User: What chemical problem does the ribonuclease P protein component pose for a 92-residue minibinder?
Target: MTEYCFPRHVRLLNAGDYQSVFNDTSSKVFAGEFLLLARKRDDDQTRLGLIVSKKTDKRAVGRNRIKRLVRDSFRHHKIPLSGLDIVFLARHGIKELENADLHNRLDKAWDQLAKKALKPTQNKKRDQSRQK
Starting binder: SKYKILKRLVFIDDDYQIEGLREKKGTIIFIIRGKGISLHEAKKELEKHLGIKLDILFEIEDSLLLESSDNDVIIFIRKDDDTIKVKVFVED

In silico complex, binder last:
Amino acid sequence: MTEYCFPRHVRLLNAGDYQSVFNDTSSKVFAGEFLLLARKRDDDQTRLGLIVSKKTDKRAVGRNRIKRLVRDSFRHHKIPLSGLDIVFLARHGIKELENADLHNRLDKAWDQLAKKALKPTQNKKRDQSRQK
Amino acid sequence: SKYKILKRLVFIDDDYQIEGLREKKGTIIFIIRGKGISLHEAKKELEKHLGIKLDILFEIEDSLLLESSDNDVIIFIRKDDDTIKVKVFVED
């Protein structure tokens, strides 16, 4: 049931998709036990790729738990994250977080990412130079 | 912090040249140029010049995603012919 809430069109599908986020990162959020990286898209689609290595958790069930929690949280934040390709990177220590704690940190991290990605580049240079 | 990393990257090794060093939105970006340079050679040069150990988190195609042992630095490197493009993601 929950697996079909993460359909193919909201996923990074291949190595090239991941590389494009790393190559053209427009925003990032460090959240201790995980990192979010985002690239701006030319459309309103939102996509997510997950990196949860065996270094993070040796057990497949542990890695799948992390992936499930992230996908569930992401599903509730797609609209604020409109127009982004996002990579979630699990870091050391994340397996020790209880589900509620990880969920709360993810909610805050998505909000931070959306705010950073949607703020326009400032054009303060023009106003300062015109004073002369 | 970030300025310490930038200072360590200014020096040019005899075998490799660092080019295009800049900072954009809390990310340090540069190129390591060296004929025949590999991703693993670039990793070793980064460890040497930054004075840190780097663990491989993920390897995809021509790229490595690296994390420092002190957990403060994430580095992405990508091979393109005789260059390695480097991005250092640091916490703001």

Reply: The site mixes greasy side chains, which favor burial, with polar and positively charged ones, which need partners or water. Target F22, F30, L35, L37, I51 and L89 offer nonpolar surface, Q19 and N23 present amides from a helix, and K28, K55 and R91 carry charge. The binder meets them with strands and loops. All structures and binding outcomes here are computed, not measured.

User: The first trial substitutes D72→G and F76→Y in the binder. Should that be avoided?

Reply: No, it boosts predicted binding. Binder Y76 keeps a ring against target F22, and now hydrogen-bonds to target N23, which phenylalanine only rested against. Binder loop position 72 grazes target R91 either way. The new bond may help, though neither substitution is isolated. Both enter the running best.

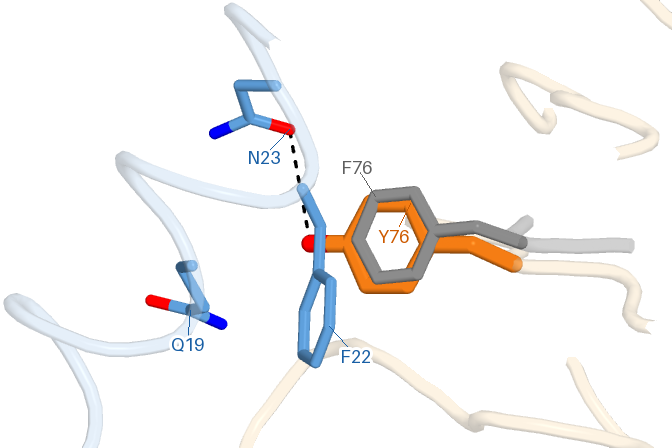
Binder F76→Y near target Q19, F22 and N23, with the old side chain gray, the new one orange and target residues blue. Throughout, dashed lines are the polar contacts of just the one model drawn; some don't hold up in repeat predictions, and the text doesn't count them.

User: Does a variant with D55→N, F89→H and V90→M gain or lose affinity compared with the running best?

Reply: It loses predicted affinity. Neutral binder N55 gives up the salt bridge to target K55. Binder H89 touches target T25, K28 and F30 but leaves L37, and binder M90 lacks valine's backbone hydrogen bond to target K28. Any of these losses could matter, and the running best stands.

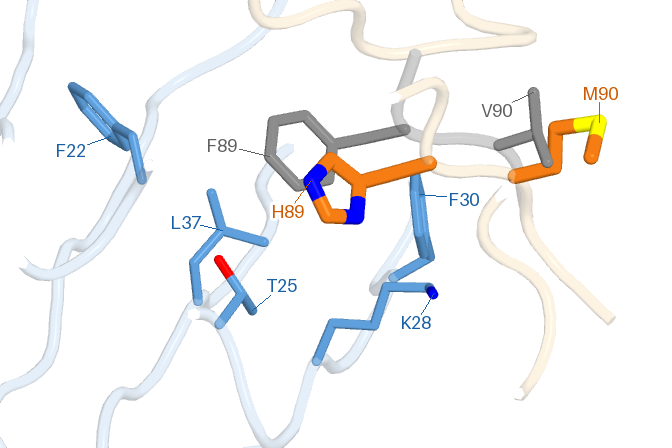
Binder F89→H and V90→M with target F22, T25, K28, F30 and L37.

User: If we make S63→L and R78→K, do we lose affinity?

Reply: Yes, predicted affinity falls. Binder S63 hydrogen-bonds to target Q19, whereas leucine can only lean against Q19 and F22. Binder position 78 goes from skimming target N23 to contacting Q19. The added contact may not repay the lost bond. Neither substitution is kept.

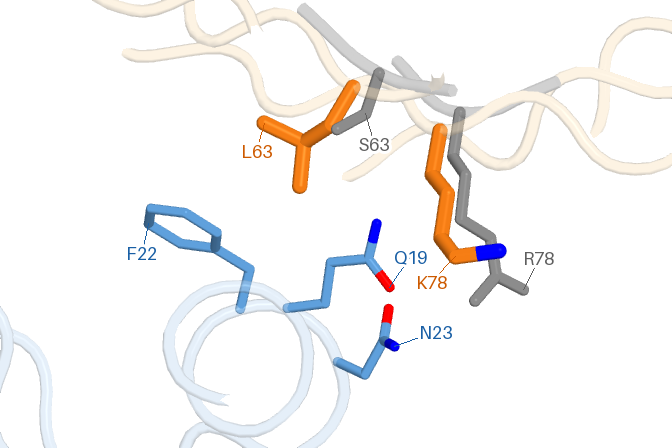
Binder S63→L and R78→K beside target Q19, F22 and N23.

User: Would you expect D55→E, Y76→F and R78→Y to help the binder engage the target?

Reply: No, they should hinder engagement. Binder E55 still touches target K55 but forms no salt bridge, despite keeping its charge. Binder F76 cannot hydrogen-bond to target N23, and binder Y78 only brushes target Q19 and N23. The lost polar pairings are a plausible cause, and the set is dropped.

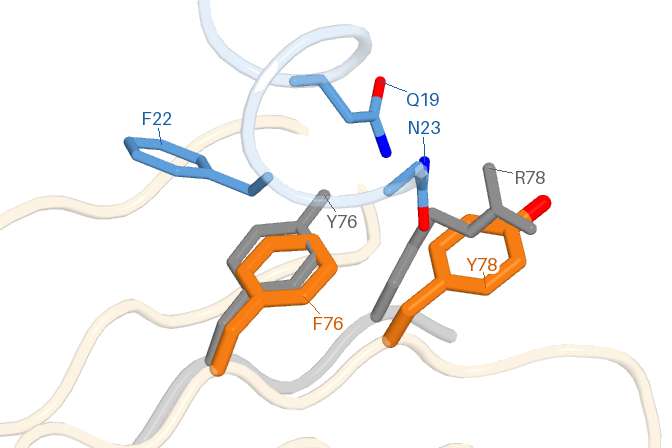
Binder Y76→F and R78→Y facing target Q19, F22 and N23.

User: Suppose I74→L and F89→L were present. Would this be a poorer binder?

Reply: Yes, it is predicted to be poorer. Binder L74 keeps target L89 but loses L35. Binder L89 gives up the ring's contacts with target T25 and L37 and just grazes K28. Both remain hydrophobic, so shape and reach probably matter. The running best is unchanged.

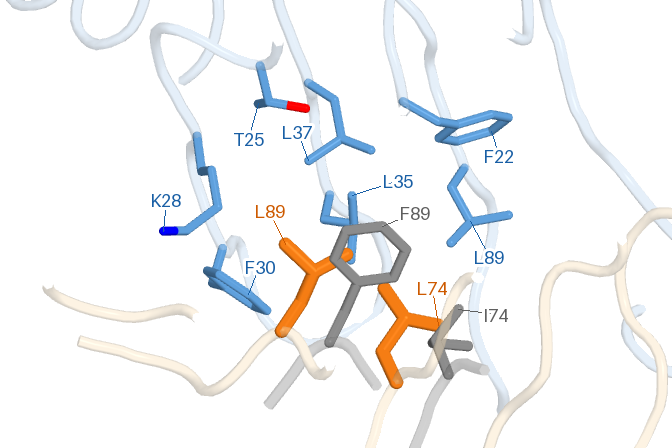
Binder F89→L and I74→L among target F22, T25, K28, F30, L35, L37 and L89.

User: Are L57→A, F58→L and E67→D tolerated without loss of affinity?

Reply: Yes, and predicted affinity even improves. Binder L58 retains target Y18 and I51 and adds F22. The shorter binder D67 keeps the salt bridge to target R91 and now nestles against it too. Binder A57 and L65 largely let go of target L89, while binder F89 gains target F30. Smaller side chains may let the surfaces settle together. All three are carried forward.

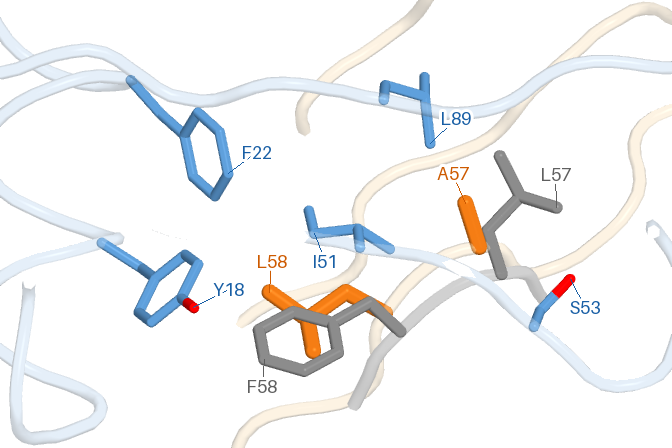
Binder F58→L and L57→A with target Y18, F22, I51, S53 and L89.

User: Should L58→M and R78→K be avoided?

Reply: Not necessarily; the pair is about neutral in the prediction. Binder M58 covers target Y18, F22 and I51 just as leucine does. Binder K78 lacks the hydrogen bond that R78 now makes to target N23, and binder F89 slips off target F30, at little apparent cost. The running best stays.

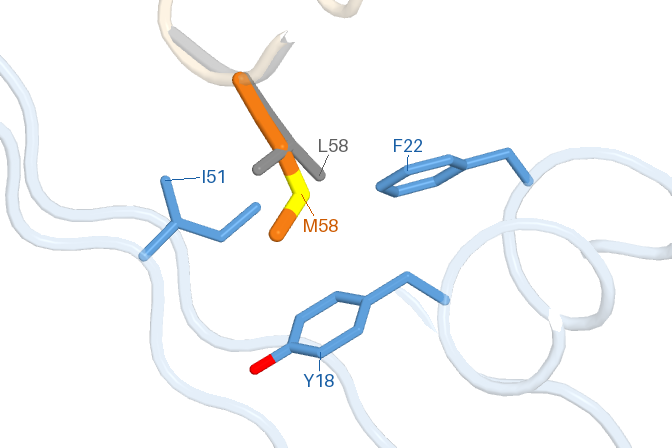
Binder L58→M against target Y18, F22 and I51.

User: Does the variant with I74→A and Y76→P gain or lose affinity?

Reply: It loses a great deal of predicted affinity, and no reliable bound arrangement emerges. In the running best, binder I74 contacts target L35, L89 and R91, and binder Y76 contacts target F22. Alanine removes much of that bulk, and proline, lacking a backbone NH, may disrupt the strand. Both are discarded.

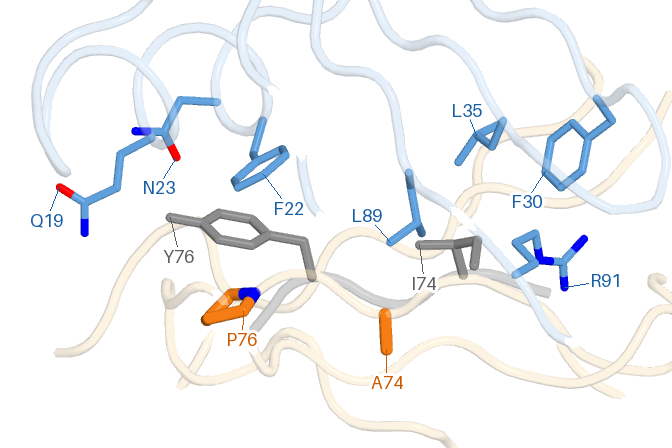
Binder I74→A and Y76→P, laid onto the earlier design's pose, with target Q19, F22, N23, F30, L35, L89 and R91.

User: If we make I60→V and S68→G, do we lose affinity?

Reply: Yes, the modelled affinity falls. Binder V60 still meets target A15 and Q19, and binder position 68 remains at the fringe of target R91, so local contacts explain little. Elsewhere, hydrogen bonds from binder D62 to target Q19 and binder N71 to target R91 disappear, as does binder F89's contact with target F30. Neither substitution is retained.

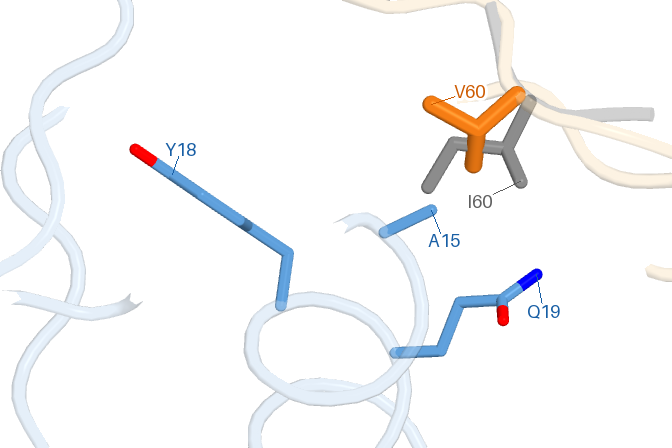
Binder I60→V near target A15, Y18 and Q19.

User: Would you expect I60→L and I74→V to help engagement?

Reply: Yes, they should help. Binder L60 keeps target A15 and Q19, and binder V74 keeps target L35 and L89 while withdrawing from R91. Binder V73 gains a backbone hydrogen bond to target R91 and binder L65 regains target L89, although binder D62 loses its bond to target Q19. Valine may make room for its neighbors. This becomes the running best.

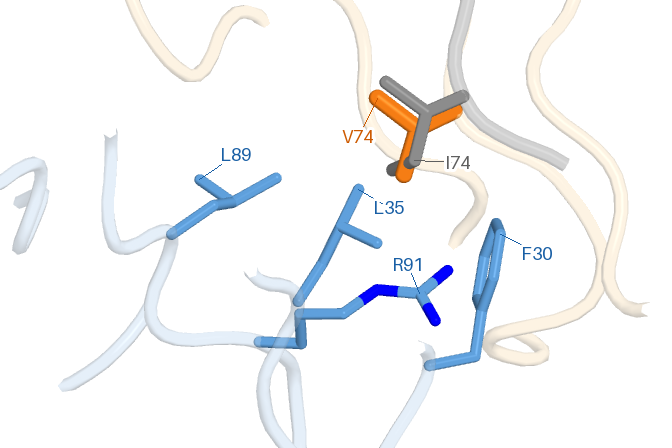
Binder I74→V with target F30, L35, L89 and R91.

User: Suppose D67→Y, V74→A and V90→R were present. Would the binder be poorer?

Reply: Yes, far poorer in the prediction. Binder Y67 reaches target L35 and L89 and hydrogen-bonds to R91, but cannot form a salt bridge. Binder A74 scarcely reaches target F30 and L35, and binder position 90 stays peripheral. Binder L65 also loses target L89, and binder N71 its backbone bond to target R91. The ring apparently cannot offset all this, and the set is dropped.

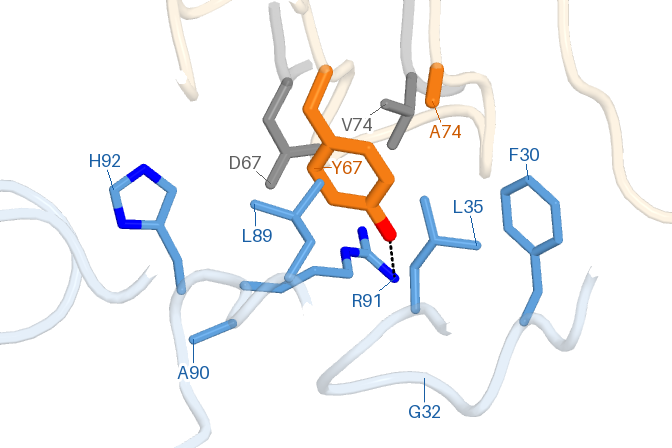
Binder D67→Y and V74→A with target F30, G32, L35, L89, A90, R91 and H92.

User: Are K25→D and R78→Q tolerated without loss of affinity?

Reply: Yes, with predicted affinity about unchanged. Binder position 25 hydrogen-bonds to target K28 through the backbone, which may explain why reversing its charge matters little. Binder Q78 loses arginine's bond to target N23, again suggesting that bond is dispensable. The running best remains.

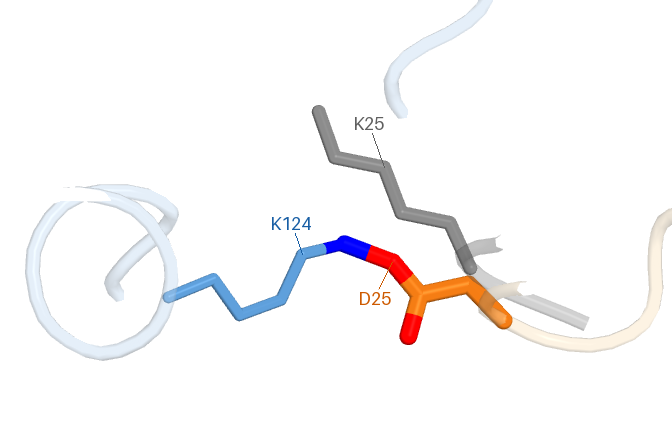
Binder K25→D and target K124, with the old binder laid onto the new pose.

User: Should K53→R and E91→L be avoided?

Reply: Yes, predicted binding drops sharply. Binder position 53 still puts positive charge near target K55, and binder position 91 still touches target F30, so these contacts do not explain the drop. Farther off, binder S69 and D70 take up target R91 as binder D67 loosens against it. Binder K25 loses its bond to target K28, and binder L65 leaves target L89. Neither substitution is kept.

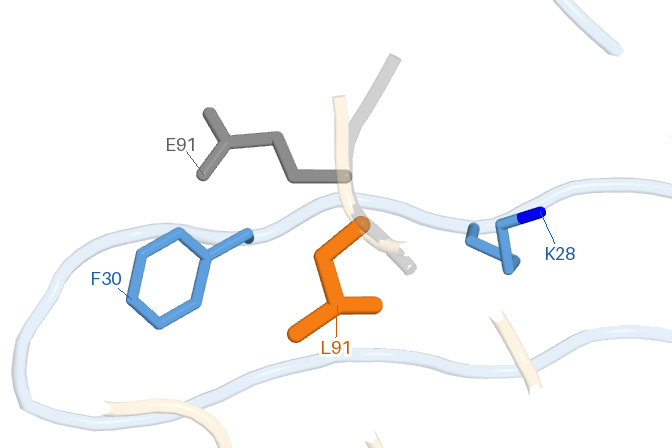
Binder E91→L beside target K28 and F30.

User: Does the variant with A57→Q and F89→I gain or lose affinity?

Reply: It loses computed affinity. Binder Q57 gains a hydrogen bond to target S53 and contact with target L89. Binder I89 holds target K28, F30 and L37 but misses T25. Around target R91, binder D67 fits less closely and binder V73 loses its backbone bond. These losses may outweigh the gains, and the running best holds.

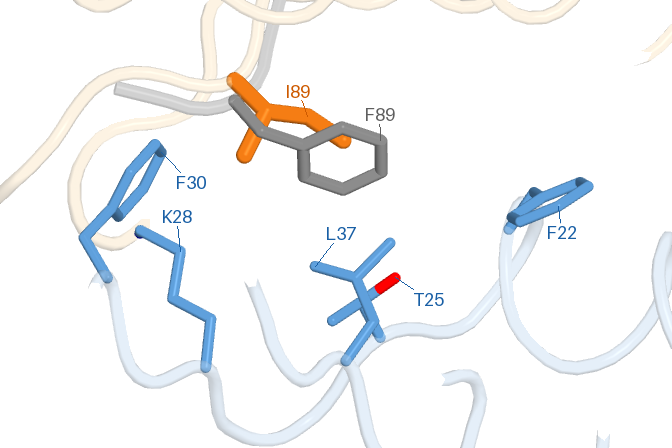
Binder F89→I among target F22, T25, K28, F30 and L37.

User: If we make L65→Y and N71→W, do we lose affinity?

Reply: Yes, predicted affinity falls steeply. Binder Y65 keeps target F22 but loses L89. Binder W71 finds no lasting partner, whereas asparagine hydrogen-bonds to target R91 and the H92 backbone. Binder L58 also leaves target Y18 and F22, and binder V73 loses its bond to target R91. The rings may be too bulky to fit, and both are dropped.

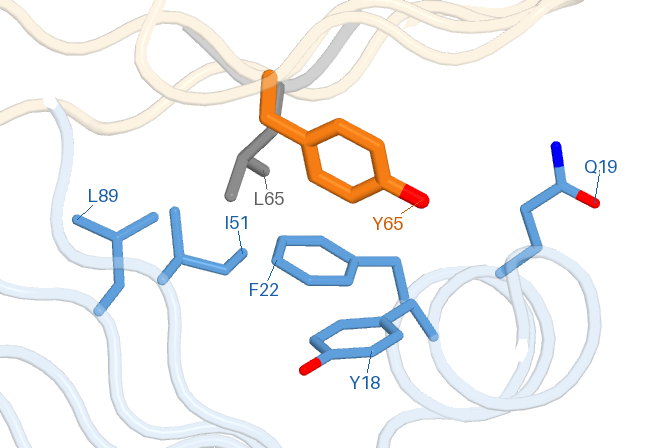
Binder L65→Y with target Y18, Q19, F22, I51 and L89.

User: Would you expect L65→R and D67→E to help engagement?

Reply: No, they should hinder it severely, and the model cannot place the binder with confidence. Binder L65 lies against target F22 and L89, where burying arginine's charge is probably costly. Glutamate at binder position 67 forms a salt bridge to target R91 in the starting design, so arginine is the likelier cause. The running best stays.

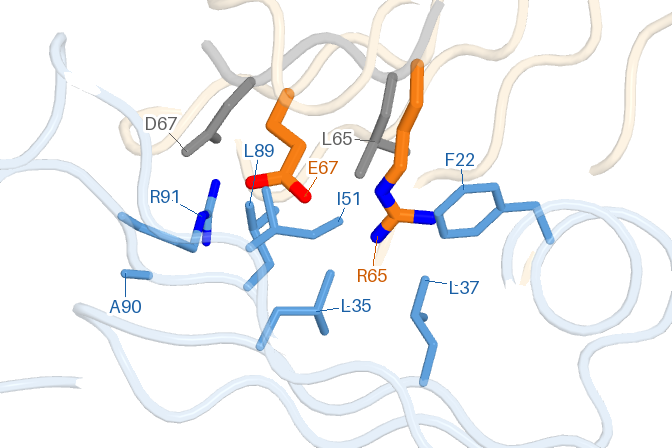
Binder L65→R and D67→E, laid onto the earlier design's pose, with target F22, L35, L37, I51, L89, A90 and R91.

User: Suppose F89→W and E91→D were present. Would the binder be poorer?

Reply: No, it is predicted to be about as good. Binder W89 keeps target K28, F30 and L37 and exchanges T25 for F22, while binder D91 still touches target F30. Another large aromatic seems able to cover this patch. Neither substitution is adopted.

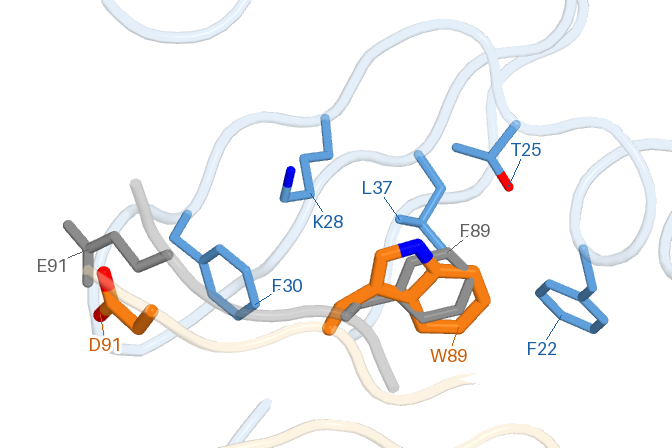
Binder F89→W and E91→D with target F22, T25, K28, F30 and L37.

User: Are L60→M and E91→Q tolerated without loss of affinity?

Reply: Yes, predicted affinity is essentially conserved. Binder M60 keeps target A15 and Q19 and extends to F22, with no evident benefit. Binder Q91 still meets target F30, suggesting that negative charge is unnecessary there. The running best is unchanged.

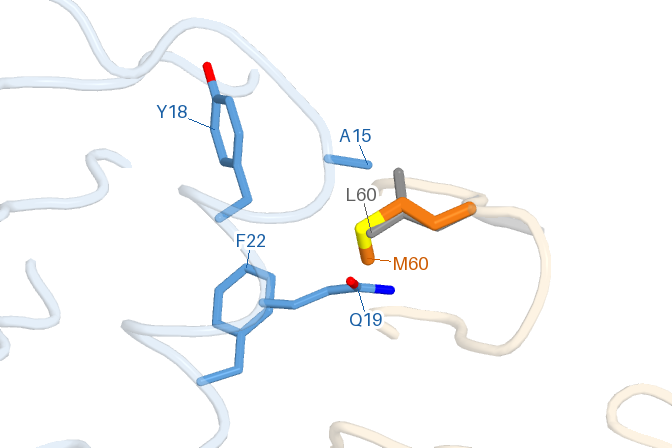
Binder L60→M near target A15, Y18, Q19 and F22.

User: Should S63→A and L65→S be avoided?

Reply: Yes, predicted binding drops heavily, leaving no trustworthy model of the complex. Binder S63 only grazes target Q19 in the running best, whereas binder L65 spans target F22 and L89. A small, polar serine at 65 probably leaves that surface uncovered. Neither substitution is kept.

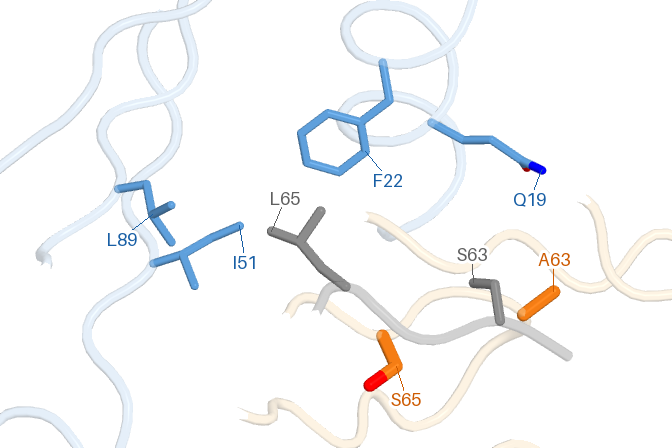
Binder L65→S and S63→A with target Q19, F22, I51 and L89.

User: Which design is best overall?

Reply: The one combining L57→A, F58→L, I60→L, E67→D, D72→G, I74→V and F76→Y. It is predicted to bind far better than the start, with a confidently modelled interface.
Final binder: SKYKILKRLVFIDDDYQIEGLREKKGTIIFIIRGKGISLHEAKKELEKHLGIKLDIALELEDSLLLDSSDNGVVIYIRKDDDTIKVKVFVED

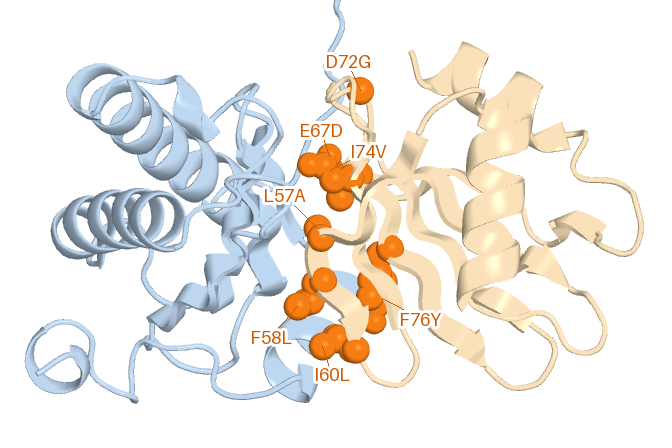
The final complex, with the target pale blue, the binder pale orange and side chains that differ from the start as orange spheres.

User: What does this target want from a binder?

Reply: The predictions favor a closely fitted nonpolar core, though grouped substitutions make each preference an inference. That means leucine at binder 65 against target F22 and L89, and valine at binder 74 against target L35 and L89. Leucine or methionine suits binder 58, facing target Y18, F22 and I51, and binder 60, facing target A15 and Q19. Binder 76 favors tyrosine beside target F22, and binder 89 phenylalanine or tryptophan over target K28, F30 and L37.

Around that core, they favor aspartates at binder 55 and 67, pairing with target K55 and R91, and hydrogen bonds from binder N71 and V73 to target R91. Binder 25, 78 and 91 accept some polar alternatives.

They disfavor tyrosine, arginine or serine at binder 65, alanine at 74, proline at 76, tryptophan at 71 and smaller side chains at 89. Added bulk is best avoided wherever it displaces neighboring contacts.